Engineer: The target is the histidine-containing phosphotransfer protein from Micromonas.

Target sequence: MGKTKKTLEELEDERSALEQEAYDEKTKLLNRSQFQELLELQNEEEPEFVAEIVEMYLADAKEMLNELSKLFSEEKVKEAEDGKPNYNTVRAVLHKLKGSSSTFGADGVQQKCEELREHCINEDLDKCRTGEGSLEELQSNVDILSEFLAKYTAKIKEIYELSQEAKADE

Starting minibinder: DDEDDEDDEDDEEDLEDLFEDYRFVVEFFDDMIERLPARHPGADPKTIRSKVQKLLELHFSSTGNPELAEFLLEYFEENN

This is the structural model for those sequences.
Amino acid sequence: MGKTKKTLEELEDERSALEQEAYDEKTKLLNRSQFQELLELQNEEEPEFVAEIVEMYLADAKEMLNELSKLFSEEKVKEAEDGKPNYNTVRAVLHKLKGSSSTFGADGVQQKCEELREHCINEDLDKCRTGEGSLEELQSNVDILSEFLAKYTAKIKEIYELSQEAKADE
Amino acid sequence: DDEDDEDDEDDEEDLEDLFEDYRFVVEFFDDMIERLPARHPGADPKTIRSKVQKLLELHFSSTGNPELAEFLLEYFEENN
């Protein structure tokens, strides 16, 4: 630990840098306009609003990914006729994940949901499981988003707490 | 030779197709309205609902289709 406590200005610069990384068109992690609209709803009366929505989304997304993994499992595929997953259920879960991801403007996860949906429509099980547009790739994109959102919400909490310390010292 | 197949006025079907694409967004926000108050027992439920409703307004207005946005917001309000 041992480092000097950062100023409010330094913390705000770090928050801004995180945002710019997320908005980079090469990563497509977050849509600037949609994510900024979410952030504008938080105020001092509800300082945990964004963090709580993020926590609910991430918990839901992980449960949906677990469900997708089970739907593609050998056990479930063996239970189905001709060794095929229940593609209708898979598509329903993907629609839910895509919809909840739009809350933050999570363009990358939304695109991976759509790519996997296309493989499911084509009933191409190998492409559904691994490779471009696969569940493996969707999981990776959710993990990346999860790591970013954890860093970002920790940063905004740190900024809030420092701002409250300044008010208490007056 | 009076065959006419020039008409393609299916704009109302376009709204229904777009609604289906956004229906899951509405469902996620409905779930949030039900679950957020338990996670914030000290928070005012009316304030949380108002913020979620404002987020929906902003999200749907980004579609560039104000008629769809109004329809989706009325749908959300009727289910809450």

Analyst: All structures and binding outcomes here are computational estimates, and none has been measured.

Engineer: What happens with glutamine in place of the binder's Phe29 and glutamate in place of Asp44?

Analyst: The variant is predicted to bind worse. Phe29, on the binder's first helix, rests against target Thr103, while Asp44, in a loop, only grazes target Glu46. Losing a nonpolar contact may matter, but the variant cannot be placed reliably, so its contacts are unknown.

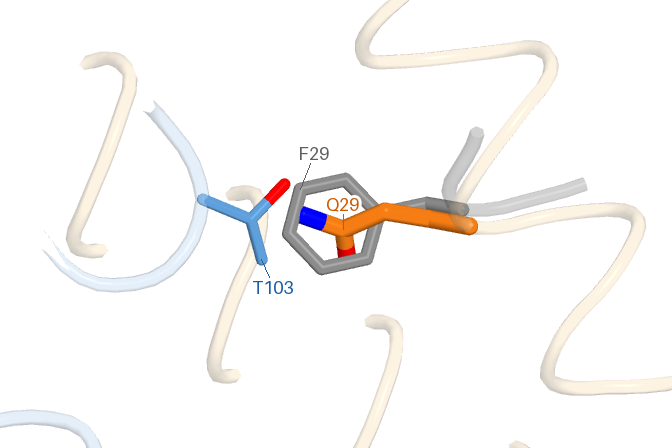
Glutamine in place of Phe29 near target Thr103, with the old side chain gray, the new one orange and target residues blue. The close-ups each come from a single predicted structure, whose polar contacts are dashed; a bond that most other predictions lack is treated as absent in the text.

Engineer: Back on the starting template, what about asparagine in place of both Arg35 and Ile48?

Analyst: That is also a poorer predicted binder. Arg35 lies against target Met56 and forms a salt bridge with Asp60, which neutral asparagine cannot do. Binder Ile48 hardly reaches target Glu46. The new pose is too uncertain to implicate either mutation.

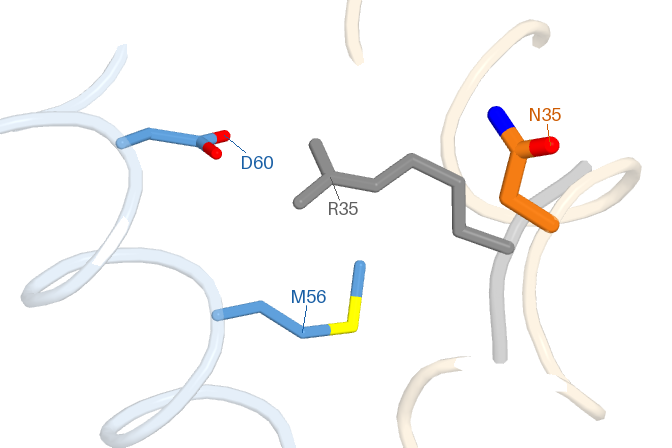
Asparagine in place of Arg35, overlaid on the earlier pose, with target Met56 and Asp60.

Engineer: And phenylalanine in place of Asp44, with leucine in place of Lys51?

Analyst: The calculation disfavors it, again without a dependable pose. Lys51, on the second helix, lies along target Leu41, Glu46 and Phe49 and hydrogen bonds to the Leu41 backbone. A leucine side chain cannot make that bond, a plausible cost, though the loop mutation could contribute.

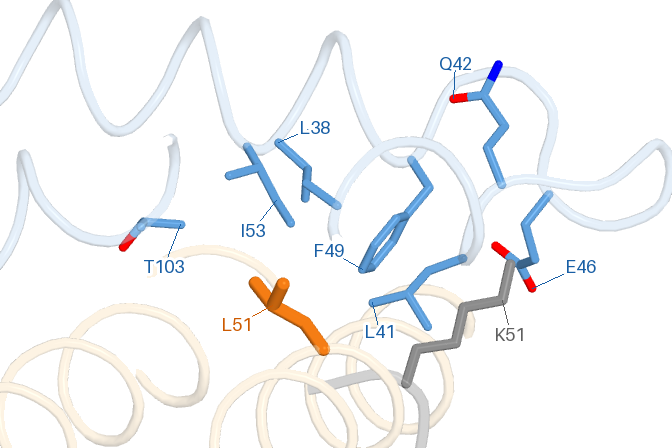
Leucine in place of Lys51, overlaid on the earlier pose, with target residues including Leu41, Glu46 and Phe49.

Engineer: How about tyrosine in place of Met32 and arginine in place of His59?

Analyst: This variant is predicted to bind far better and becomes the template. Tyr32 keeps methionine's contacts with target Ile53 and Met56 and extends to Phe49. Where His59 simply touched target Ser102, Arg59 hydrogen bonds to the backbones of Gln34, Ser102 and Thr103 and forms a salt bridge with Glu37. Arginine's long reach and charged, hydrogen-donating tip seem well suited there, although the two mutations share the credit.

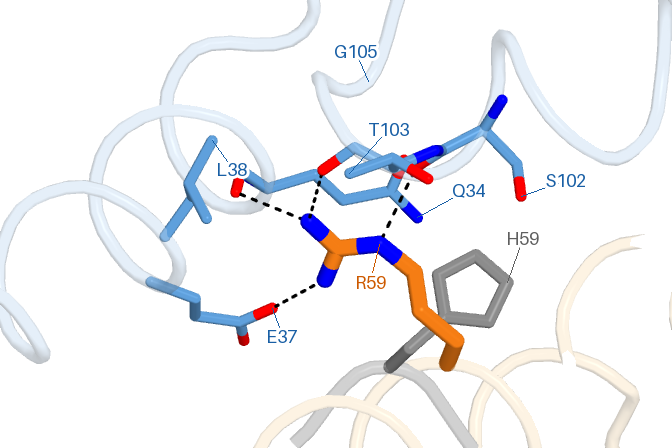
Arginine in place of His59, with target residues including Gln34, Glu37, Ser102 and Thr103.

Engineer: On that template, what do glutamate in place of Asp17 and aspartate in place of Phe24 do?

Analyst: They are computed to be unfavorable. Asp17, on the first helix, touches target His95 and pairs with Arg117, whereas glutamate holds no lasting contact. Phe24 lies against target His95 and Lys96. Aspartate hydrogen bonds to His95 and touches Gly99 but leaves Lys96. The new bond may not repay the lost nonpolar surface and salt bridge.

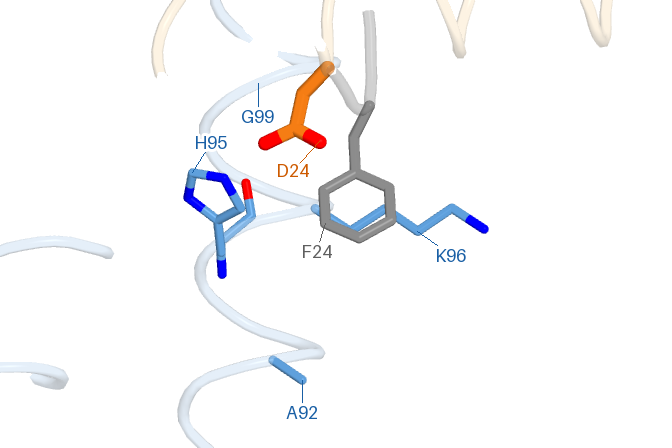
Aspartate in place of Phe24, with target Ala92, His95, Lys96 and Gly99.

Engineer: What about leucine in place of Lys51 together with asparagine in place of Arg59?

Analyst: The predicted binding is worse. Leu51 stays against target Glu46 and Phe49 but loses lysine's hydrogen bond to Leu41 and its salt bridge, in this template, with Glu46. Asn59 bonds only to target Ser102, giving up Gln34, Glu37 and Thr103. Both mutations remove a positive charge beside a target glutamate, so either could be responsible.

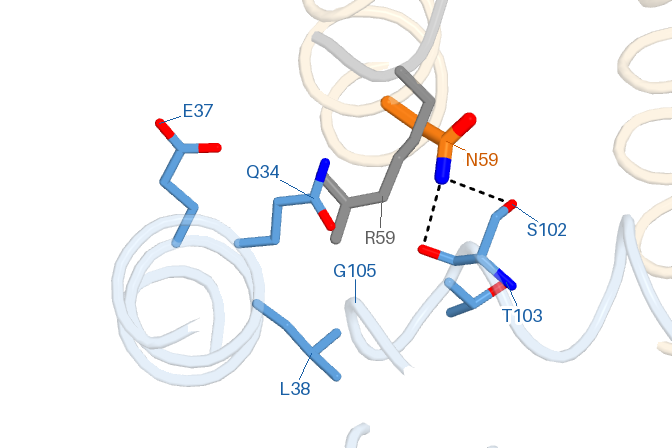
Asparagine in place of Arg59, with target residues including Gln34, Glu37 and Ser102.

Engineer: Suppose we have methionine in place of Tyr32 and glutamine in place of Arg59?

Analyst: That is disfavored by the calculation. Met32 retains target Ile53 and Met56 but not Phe49. Gln59 keeps only the hydrogen bond to the target's Ser102 backbone. A neutral amide appears unable to stand in for arginine, though the loss of the ring at 32 clouds the comparison.

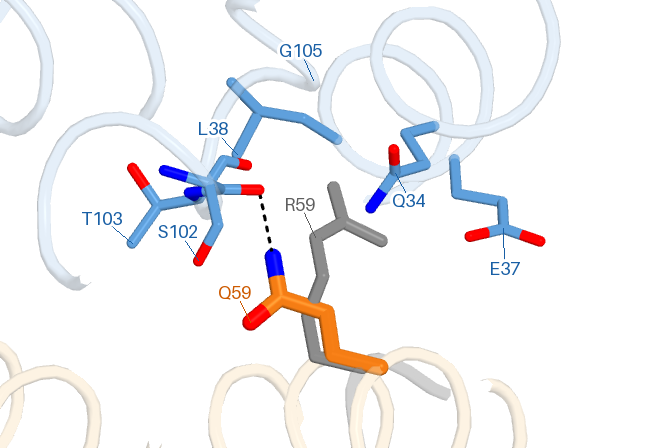
Glutamine in place of Arg59, with target residues including Glu37, Ser102 and Thr103.

Engineer: What follows from tyrosine in place of Phe28 and arginine in place of Lys54?

Analyst: The result is a poorer predicted binder. Phe28, on the first helix, nestles among target Ile53, Met56, Tyr57 and Ser100. Tyrosine gains a hydrogen bond to Asp60 but leaves Ile53 and Tyr57, suggesting that its hydroxyl draws the ring away from a largely nonpolar site. Arg54 touches target Leu41 just as lysine does.

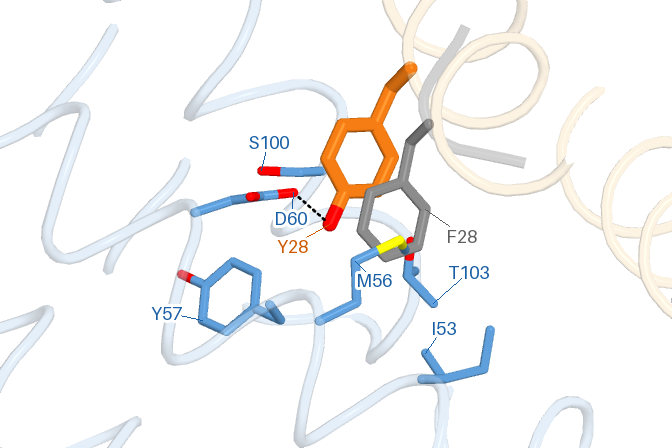
Tyrosine in place of Phe28, with target residues including Ile53, Tyr57 and Asp60.

Engineer: And alanine in place of Leu55, with leucine in place of Arg59?

Analyst: This pair is predicted to bind far worse. Leu55, on the second helix, covers target Leu38 and Leu41, while little alanine scarcely reaches Leu41. Leu59 only brushes target Ser102 and has no polar tip for arginine's bonds. The variant probably pays for losing hydrophobic and polar contacts together.

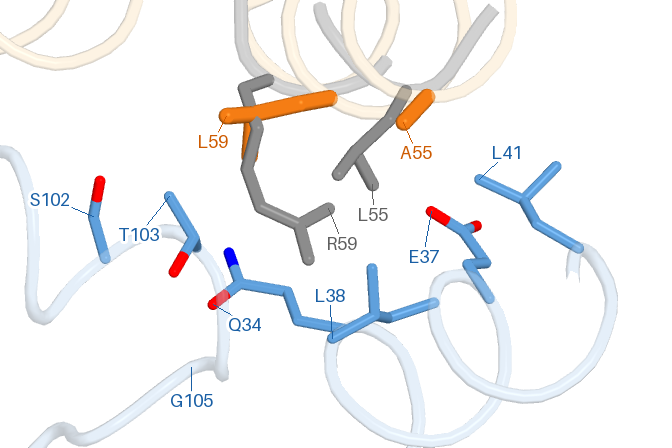
Alanine in place of Leu55 and leucine in place of Arg59, with target residues including Glu37, Leu38, Leu41 and Ser102.

Engineer: What about isoleucine in place of Asp21 and valine in place of Phe29?

Analyst: Predicted binding is about unchanged, so the template stays. Asp21 hydrogen bonds to target His95 and pairs with Lys98, whereas isoleucine meets Gly99. Val29 loses phenylalanine's contacts with target Ile53 and Thr103. The pose shifts, bringing binder Phe24 onto target Ile53 and binder Glu20 onto target Lys96, which may compensate.

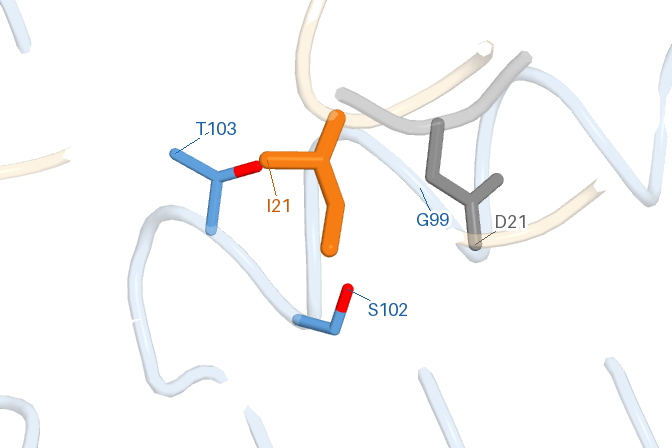
Isoleucine in place of Asp21, with the old binder overlaid on the new pose, near target Gly99, Ser102 and Thr103.

Engineer: How does the template fare with threonine in place of Phe28 and alanine in place of Arg59?

Analyst: The change is computed to be strongly unfavorable. Thr28 leaves target Ile53, Met56 and Tyr57 and only skims Ser100. Ala59 touches target Thr103 but makes none of arginine's bonds. Both side chains seem too short for their sites.

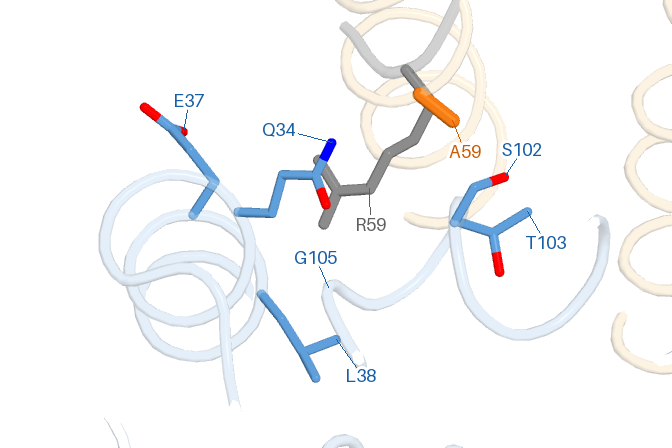
Alanine in place of Arg59, with target residues including Gln34, Glu37 and Thr103.

Engineer: And with asparagine in place of Asp17 and lysine in place of Tyr32?

Analyst: It is predicted to bind worse. Asn17 touches target His95 and Arg117 but lacks the charge for a salt bridge. Lys32 keeps target Met56 and pairs with Asp60, abandoning Phe49 and Ile53. Trading nonpolar contact for an ion pair may be a poor bargain, though the lost charge at 17 could also explain it.

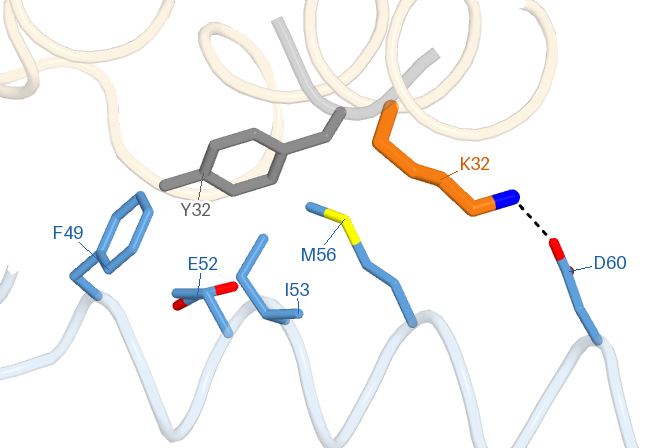
Lysine in place of Tyr32, with target residues including Phe49, Ile53, Met56 and Asp60.

Engineer: What about leucine in place of Phe28 and phenylalanine in place of Thr47?

Analyst: That is a much poorer predicted binder. Leu28 drops all of phenylalanine's contacts and just grazes target Asp60. Binder position 47 is marginally in touch with target Glu46 before and after. The likelier cause is therefore at 28, where hydrophobicity seems insufficient without the ring's size and flat shape.

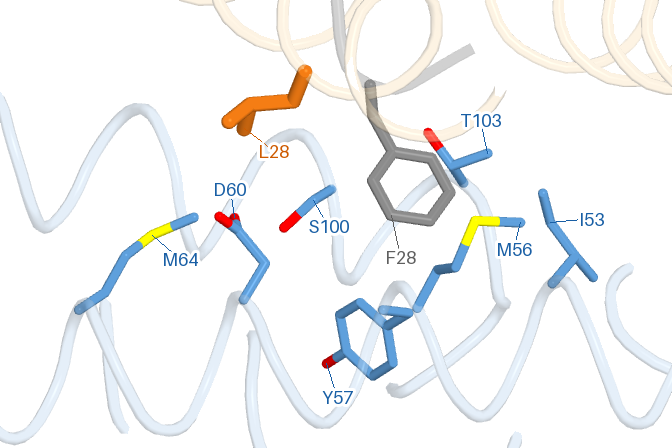
Leucine in place of Phe28, with target residues including Ile53, Met56, Tyr57 and Asp60.

Engineer: What happens with methionine in place of Phe24 and lysine in place of Ser61?

Analyst: The calculation favors this variant, and it becomes the template. Met24 lies against target His95 and Lys96, as phenylalanine does, and neither serine nor lysine at 61 has a persistent target contact. Flexible methionine might fit more comfortably, or lysine might offset the binder's negative charge, but the contacts do not explain the gain.

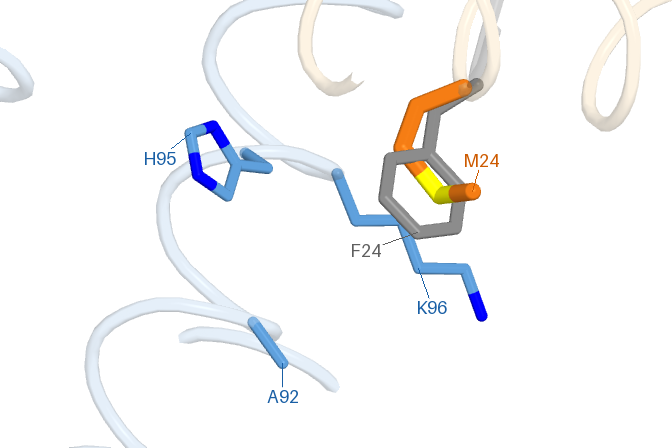
Methionine in place of Phe24, with target Ala92, His95 and Lys96.

Engineer: From there, what about aspartate in place of Met24 and alanine in place of Lys46?

Analyst: The variant is predicted to bind far worse. Asp24 touches target Lys96 and hydrogen bonds to its backbone, but leaves His95, as does binder Glu20. Binder position 46 makes no stable target contact in either form, which points toward the loss of methionine's nonpolar surface.

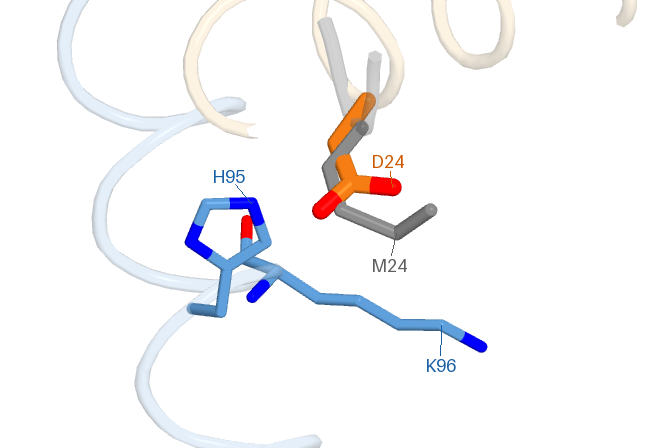
Aspartate in place of Met24, with target His95 and Lys96.

Engineer: And aspartate in place of Met24, with glutamine in place of Lys54?

Analyst: This too is strongly disfavored by the calculation. Asp24 keeps only target Lys96, and Gln54 nearly loses lysine's contact with target Leu41. Aspartate at 24 accompanies poorer predictions with each partner mutation, suggesting that the position prefers a larger, nonpolar side chain.

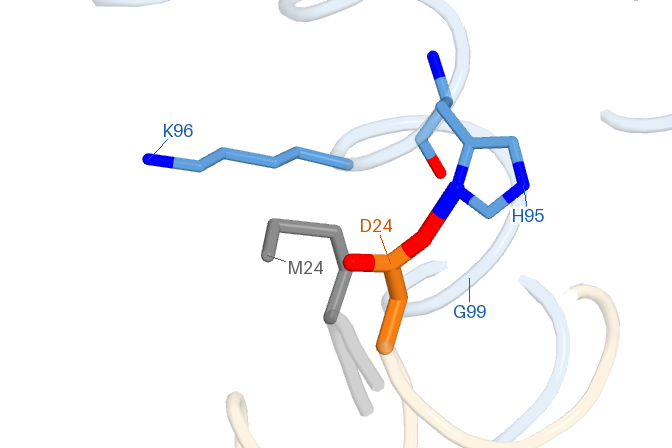
Aspartate in place of Met24, with target His95, Lys96 and Gly99.

Engineer: What about methionine in place of Ile48 and lysine in place of Leu55?

Analyst: The predicted binding is far worse. Met48 preserves the contacts isoleucine now makes with target Glu46 and Phe49. Lys55 keeps target Leu41 but loses Leu38, and it brings a charge to a hydrophobic patch, making it the likelier cause.

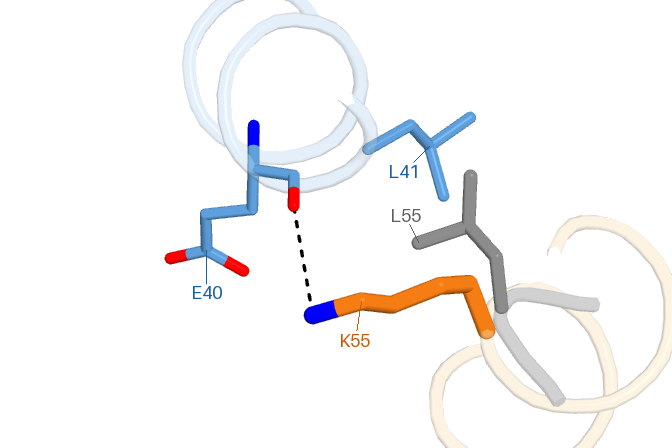
Lysine in place of Leu55, with the old binder overlaid on the new pose, near target Glu40 and Leu41.

Engineer: Which design comes out best overall?

Analyst: The one carrying Met24, Tyr32, Arg59 and Lys61. It is predicted to bind far better than the start, with a confidently modelled interface.

Its sequence is: DDEDDEDDEDDEEDLEDLFEDYRMVVEFFDDYIERLPARHPGADPKTIRSKVQKLLELRFKSTGNPELAEFLLEYFEENN

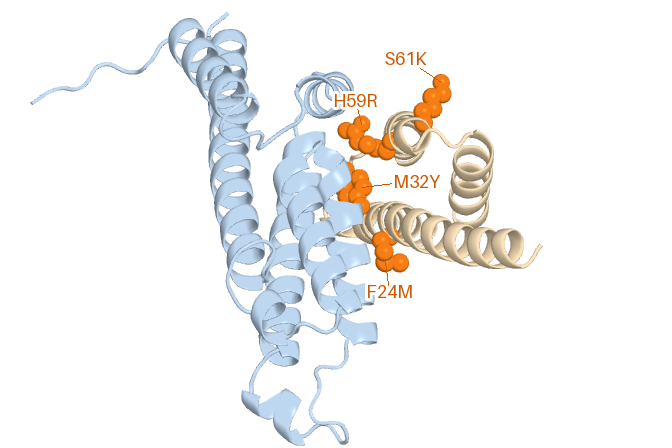
The final complex, with the target pale blue, the binder pale orange and side chains that differ from the start as orange spheres.

Engineer: So what does this target want from a binder?

Analyst: The predictions favor nonpolar contacts flanked by well-placed charges, though paired mutations leave each residue's role an inference. On the binder's first helix, they favor phenylalanine at 28 against target Ile53, Met56 and Tyr57, tyrosine beside it at 32, and methionine at 24 against target His95 and Lys96. Aspartate at 17 suits target Arg117.

On the second helix, they favor leucine at 55 over target Leu38 and Leu41, lysine at 51 bonding to the target's Leu41 backbone, and arginine at 59 linking target Glu37 with the backbones of Gln34, Ser102 and Thr103.

They argue against smaller side chains or an added hydroxyl at 28, aspartate at 24, lysine at 32, alanine or lysine at 55, and shorter, neutral residues at 59. New polar bonds that come at the expense of nonpolar contact tend to accompany poorer predicted binding.